Mutating a minibinder against UPF0102 protein DMG65_21140

The target is the bacterial UPF0102 protein DMG65_21140: MSGRFVQLTIRALDSLTALLPRRNPSPRHLRTGVRGEEEAYFYLRRQGYVIIARNYRTPHSRSELDIVAWDGDTLCFIEVKTRTSRSYRPAEMAVDFDKQCDLSRVARAFMRKIAGQPPIRFDVLSVYLEPGLPPDITLFENAFTMR

The starting design is a 94-residue minibinder: QEKNKSMTPAELRADGKEFQKNIRDAFNDGLTQSELMQILTILIFLLNELIEYWDDDPDYLSVFVDSRSKLKTVALALHAGKSDEEIKEALAAL

In silico complex, binder last:
Amino acid sequence: MSGRFVQLTIRALDSLTALLPRRNPSPRHLRTGVRGEEEAYFYLRRQGYVIIARNYRTPHSRSELDIVAWDGDTLCFIEVKTRTSRSYRPAEMAVDFDKQCDLSRVARAFMRKIAGQPPIRFDVLSVYLEPGLPPDITLFENAFTMR
Amino acid sequence: QEKNKSMTPAELRADGKEFQKNIRDAFNDGLTQSELMQILTILIFLLNELIEYWDDDPDYLSVFVDSRSKLKTVALALHAGKSDEEIKEALAAL
């Protein structure tokens, strides 16, 4: 990504979001903890993702898109899950079918507000936080497909 | 819920024109079509959100609708696979 691309992206976000209402965060049990989501945000930025939206929802959705970002030409809808232990079972990172359906509906609403038809991906970003240690973060790409 | 009117519609139109010029200059200086489409994706998303939010204020609404219309023209050219020269022409016409 070029320096001009980054500057233009930041300027567009700063200028236009100032004209929109501030979004309230969803209840904690519907998303990862605030600390886990912040660490996910910084991790994705370090990996070269361009974050477009955070905590996007529609008025009637039961779920929200935690992070929407570009990974190159692919539009990624990223679910952030905070691990409760250093080790984990892969099944704990799975997104159940009902939530996949909910997230797919919100993703379609997001897609209606953009130009073009980019390829999309649904990812899970696992975050483990231990005081005094760097975050332990793993990205599971293509965790599920559009429902 | 008090809307942020620190910038007038005329000031927003001027800011939009300057931003469009900056996009055009960046593409002429090597911004790729993929990068341009990603910027337009963000802008059109935000403009659609703004059009919904400001639907009760015709002067502000018209600014966002006009901007979206202009940027959609470029986005359509990119989606159609137009050449860099054709995209430069579309940007110059903004």

None of these binders has been made or tested, so every structure and binding effect here is a prediction.

The binder's W54, in helix 2, hydrogen-bonds to the backbone of target L19. Does W54->L bind more tightly or more loosely than the starting design, our incumbent? Far more loosely, by prediction. The design has no reliable modelled position on the target. Leucine lacks tryptophan's ring NH, so the missing hydrogen bond is a likely cause.

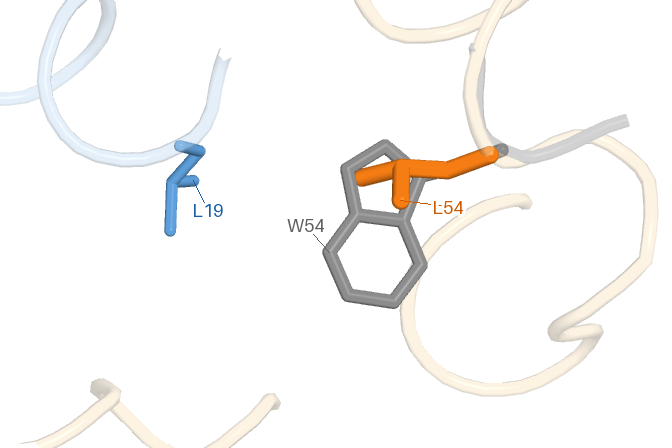
W54->L beside target L19, with the old side chain in gray, the new one in orange and the target in blue. These views use one predicted model apiece and draw its polar contacts as dashes; the text follows the consensus of the predictions, so the two can differ.

Also in binder helix 2, E35 hydrogen-bonds to the side chain and backbone of target S2 and rests against target F5. If we introduce E35->W, does binding go down? Yes, predicted binding drops sharply. No convincing complex emerges, perhaps because a bulky indole cannot replace the carboxylate as a hydrogen-bond acceptor.

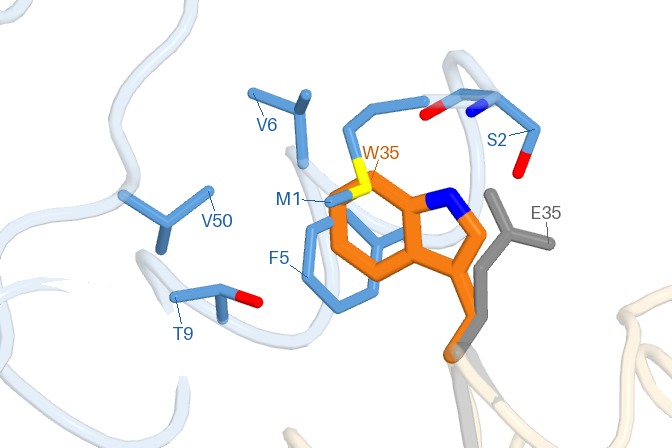
E35->W laid onto the earlier design's pose, with target residues including S2 and F5.

The binder's Y53, late in helix 2, lies against target loop residues L20 and P21. True or false: Y53->V costs some binding. False; predicted binding is about the same, and the incumbent stays. Valine keeps the contact with P21 and gives up L20, which suggests that a small nonpolar side chain is enough here.

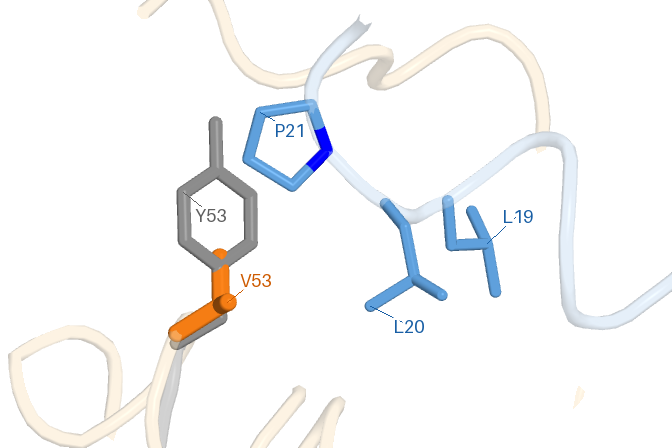
Y53->V with target L19, L20 and P21.

A26 in binder helix 1 touches target R4, while I42 in helix 2 nestles against target L13 and I52. Does A26->L/I42->Q compromise binding relative to the incumbent? Yes, it is predicted to. The binder shifts, with L26 reaching target R4, F5 and L8, and Q42 keeping L13 but losing I52. Some contacts form elsewhere, but binder S34 loses its hydrogen bond to target D73, and binder Q38 leaves target F5 and W70. A polar amide in a greasy patch could be responsible, as could the extra bulk at 26.

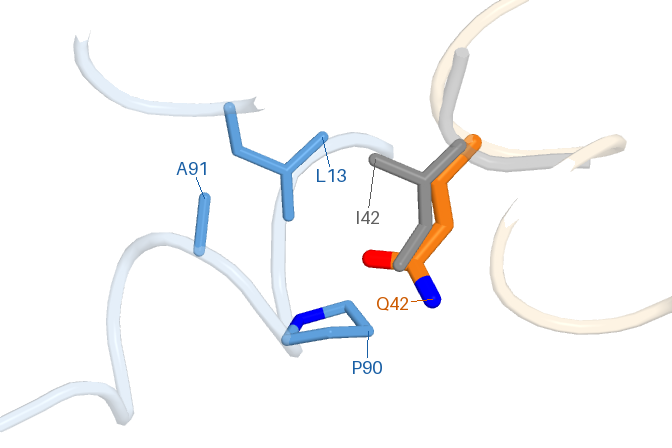
I42->Q with target L13, P90 and A91, the old binder laid onto the new pose.

D15, in binder helix 1, has no lasting contact with the target. Does D15->A make binding tighter or looser? Looser, according to the prediction. The bound arrangement becomes uncertain, and the contacts do not explain why.

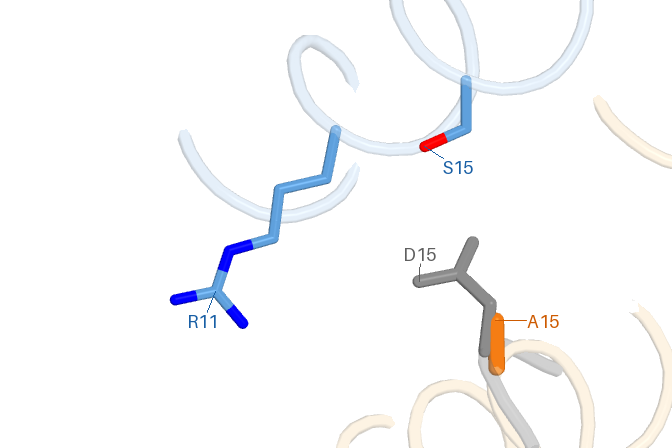
D15->A with target R11 and S15.

N4 sits in a loop near the binder's N terminus and hydrogen-bonds to the backbone of target A18. So does binding fall with N4->V? Yes, computed binding falls steeply, and the binder cannot be placed with confidence. Valine's side chain makes no hydrogen bonds, so the mutation may release a tether for this end of the chain.

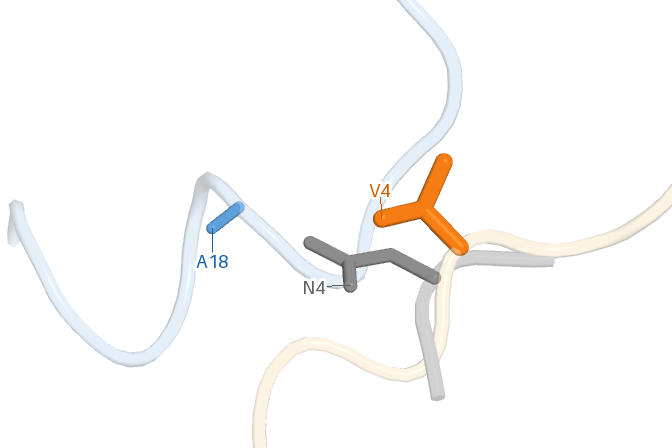
N4->V with target A18.

The binder's L43, midway along helix 2, contacts target A12. True or false: L43->R gives up some binding. False; its predicted binding roughly matches the incumbent's, and it is not carried forward. Arginine touches target A12 and L16 and hydrogen-bonds to target S15. Among other changes, binder E18 gains a salt bridge to target R11, while binder F19 loses target L8. Arginine's long hydrocarbon stem may stand in for leucine while its tip finds a polar partner.

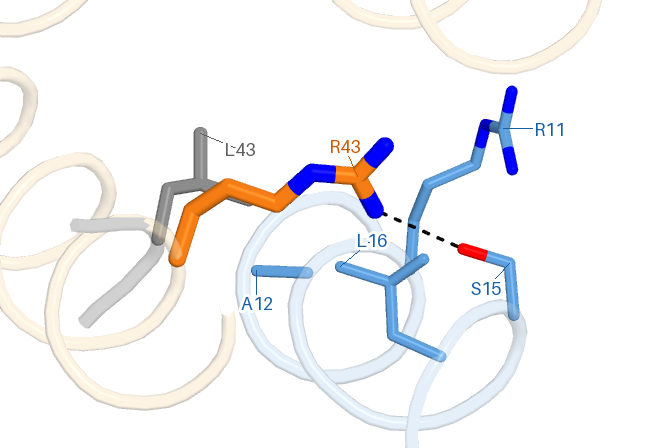
L43->R with target R11, A12, S15 and L16.

N22, in binder helix 1, only grazes target R4, L8 and R11, whereas L50, in helix 2, sits among target L16, L19 and L20. Does N22->D/L50->Y weaken binding compared with the incumbent? Yes, predicted binding is weaker. The modelled complex is too uncertain to show what either new side chain touches. Tyrosine may fit poorly among the three leucines, but this design alone cannot separate that from the new negative charge at 22.

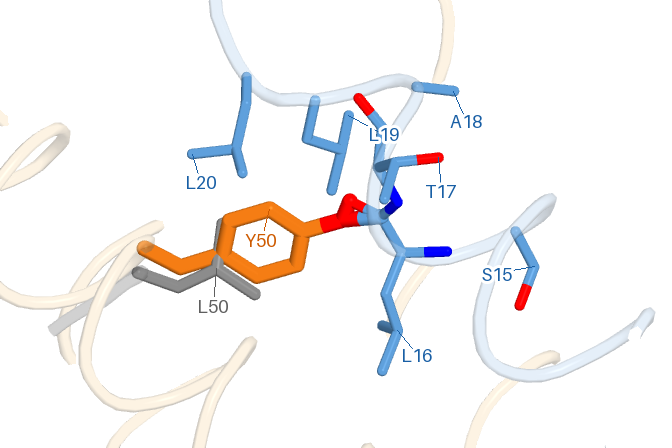
L50->Y with the stretch of target from S15 to L20.

L31, in the loop between binder helices 1 and 2, leans on target F5. Does L31->I hold the target more tightly or more loosely than the incumbent? More loosely, and the predicted loss is large, with no trustworthy complex to inspect. Isoleucine is just as greasy as leucine but branches closer to the backbone, so shape probably matters, either for meeting F5 or for forming the loop.

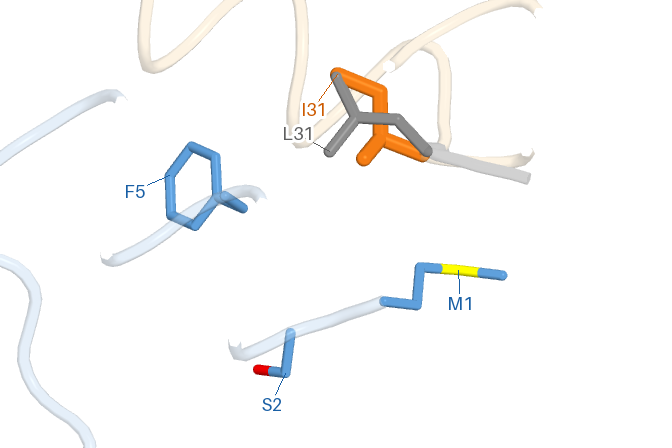
L31->I with target M1, S2 and F5.

Back in binder helix 2, Y53 still rests on target L20 and P21. If we make Y53->W, does binding drop? Yes, it is predicted to drop a long way, and the design finds no well-defined place on the target. Since valine is tolerated at the same position, the likely trouble is size: tryptophan's double ring may be too broad to lie beside this target loop.

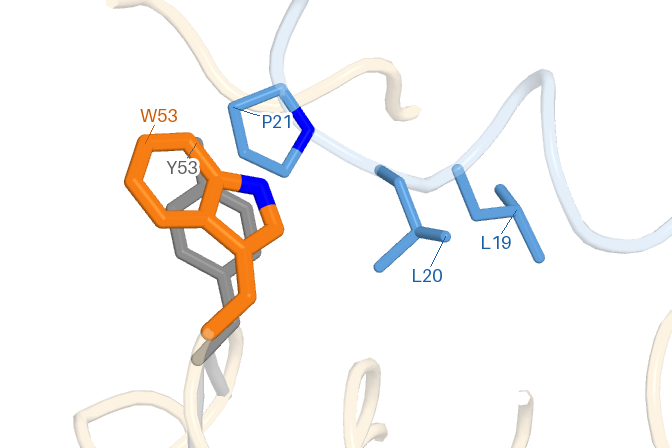
Y53->W with target L19, L20 and P21.

The next design carries L50->Y by itself, replacing the binder's helix 2 leucine that meets target L16, L19 and L20. True or false: this mutation costs binding. True, and by prediction it costs a great deal. No dependable bound structure comes out of it. A rigid ring with a polar hydroxyl probably suits this leucine cluster much less well than another leucine does. The mutation is therefore damaging without N22->D, and could account for the loss in the earlier pair.

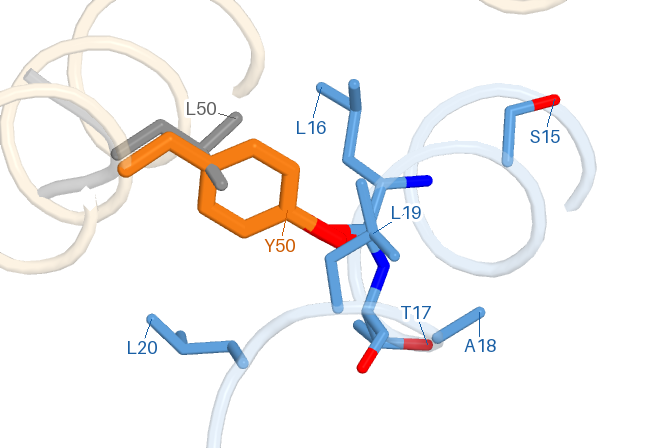
L50->Y as a single mutation, with target residues including L16, L19 and L20.

Near the beginning of binder helix 2, S34 hydrogen-bonds to D73 in a target loop. Does S34->T compromise binding relative to the incumbent? No, it is a predicted improvement, and this design becomes the incumbent. Threonine keeps the hydrogen bond to D73 and also touches target G72, while further along the helix binder F45 picks up target A53. The likely benefit is that threonine retains serine's hydroxyl and adds a methyl group, giving a little more surface to set against the loop.

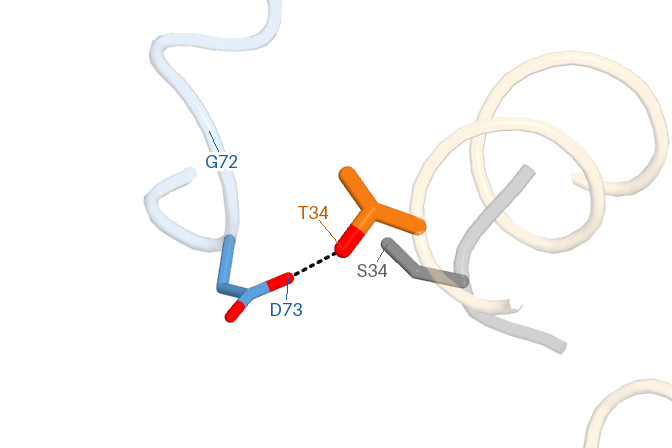
S34->T with target G72 and D73.

One helical turn along, the binder's M37 lies against target W70 and D73. Does adding M37->K to the new incumbent make binding tighter or looser? Much tighter, by prediction, so the design carrying both T34 and K37 takes over. Lysine stays in contact with W70 and forms a salt bridge with D73. It seems to suit both neighbors at once, offering a hydrocarbon chain to the aromatic ring, much as methionine does, and a positive charge to the carboxylate, which methionine cannot.

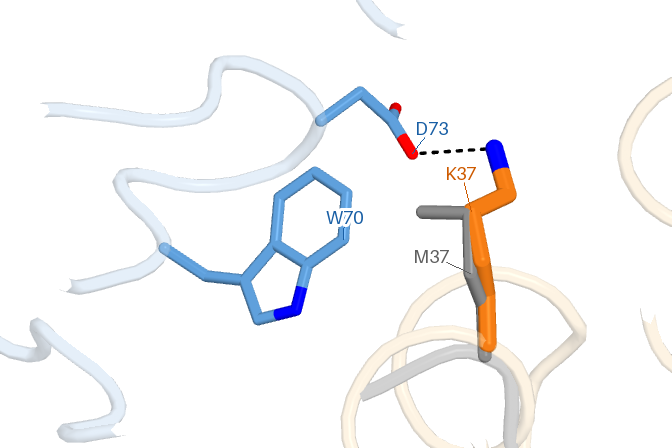
M37->K with target W70 and D73.

D29, in binder helix 1, forms a salt bridge with target R4 in the starting design but has no persistent target contact in the incumbent. N48, in binder helix 2, touches target K113 and hydrogen-bonds to its backbone. So if we introduce D29->E/N48->S, does binding go down? No, predicted binding goes up, and both mutations join the incumbent. E29 likewise has no regular partner on the target, and S48 keeps both interactions with K113. Elsewhere, binder L47 gains a contact with target L16, and binder E49 loses its packing against K113. The smaller serine may let the helix settle closer, or glutamate may steady helix 1, since it favors helices more than aspartate does. The contacts do not settle the matter, and neither mutation can be credited alone.

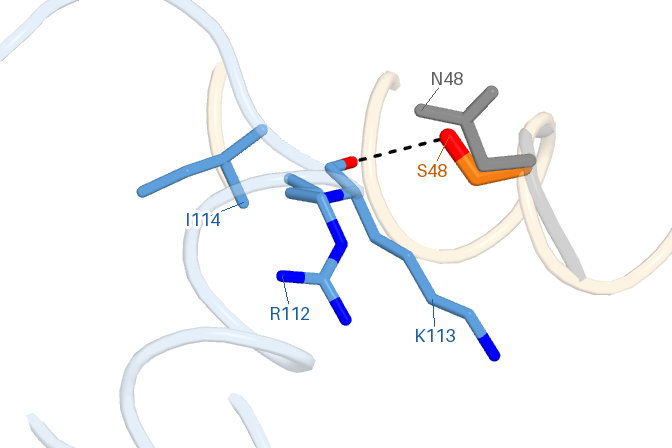
N48->S with target R112, K113 and I114.

The binder's S48 now rests against target K113 and hydrogen-bonds to its backbone. True or false: S48->E sacrifices some binding. True, computed binding is weaker, and serine stays. Glutamate still touches K113 but makes no hydrogen bond to it. Binder H79 gains a contact with target A115, while binder I44 loses target I114 and binder L47 loses target L16. Asparagine and serine can both donate a hydrogen bond to a backbone carbonyl and a charged glutamate cannot, which probably outweighs any attraction to the nearby lysine.

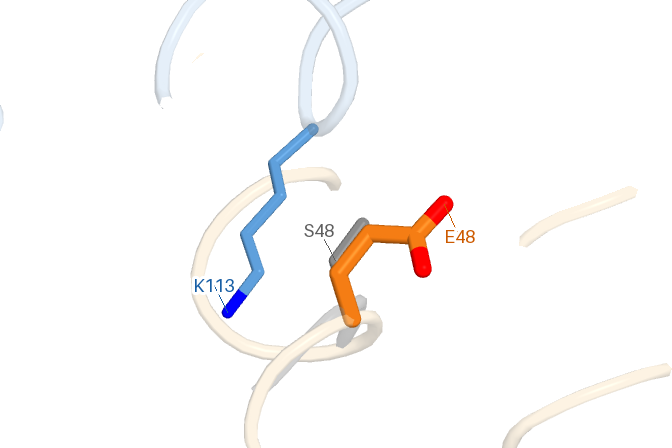
S48->E with target K113.

The best design overall is D29->E/S34->T/M37->K/N48->S, which is predicted to bind far better than the starting design and has a confidently modelled interface.

Its sequence is: QEKNKSMTPAELRADGKEFQKNIRDAFNEGLTQTELKQILTILIFLLSELIEYWDDDPDYLSVFVDSRSKLKTVALALHAGKSDEEIKEALAAL

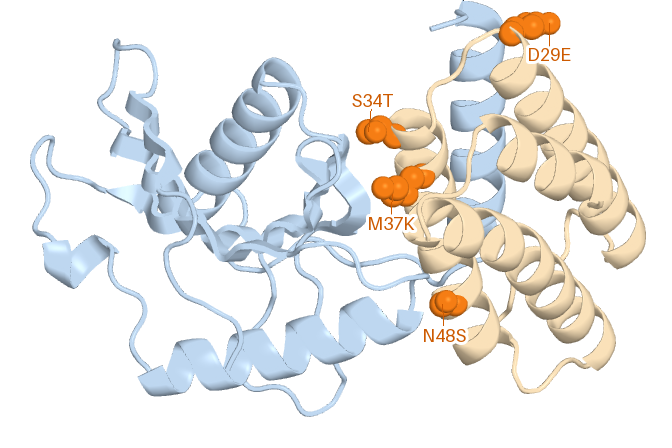
The whole final complex, with the target in pale blue, the binder in pale orange and the side chains that differ from the start as orange spheres.

The predictions favor a binder that lays one long helix across the target's nonpolar surface and secures it with polar contacts. In the final model, binder I42 meets target L13 and I52, binder F45 sits among target I52, A53, Y56, F110 and K113, and binder L46 and L50 together cover target L13, L16, L19 and L20. Nonpolar side chains appear to suit these positions, and their shape counts. Leucine is strongly preferred to tyrosine at binder position 50, and even to isoleucine at position 31, beside target F5.

At the target's G72 and D73 loop, the predictions favor threonine at binder position 34, for a hydroxyl with some extra packing, and lysine at 37, which lies along target W70 and pairs with D73. That lysine gives the largest predicted gain. At binder position 48 they favor a small hydrogen-bond donor for the backbone of target K113, whose charge is already met by binder E49 and E52. They also favor keeping binder N4 and W54, which hydrogen-bond to the target backbone at A18 and L19, and binder E35, which bonds to target S2 in the starting design. Binder D15 fares better than alanine despite having no clear partner.

Binder positions 43 and 53 have some latitude, accepting arginine and valine respectively with little predicted change. What the predictions argue against is a bulkier ring at 35, 50 or 53, the combination of leucine at 26 with glutamine at 42, and giving up a side chain's hydrogen bond to the target backbone.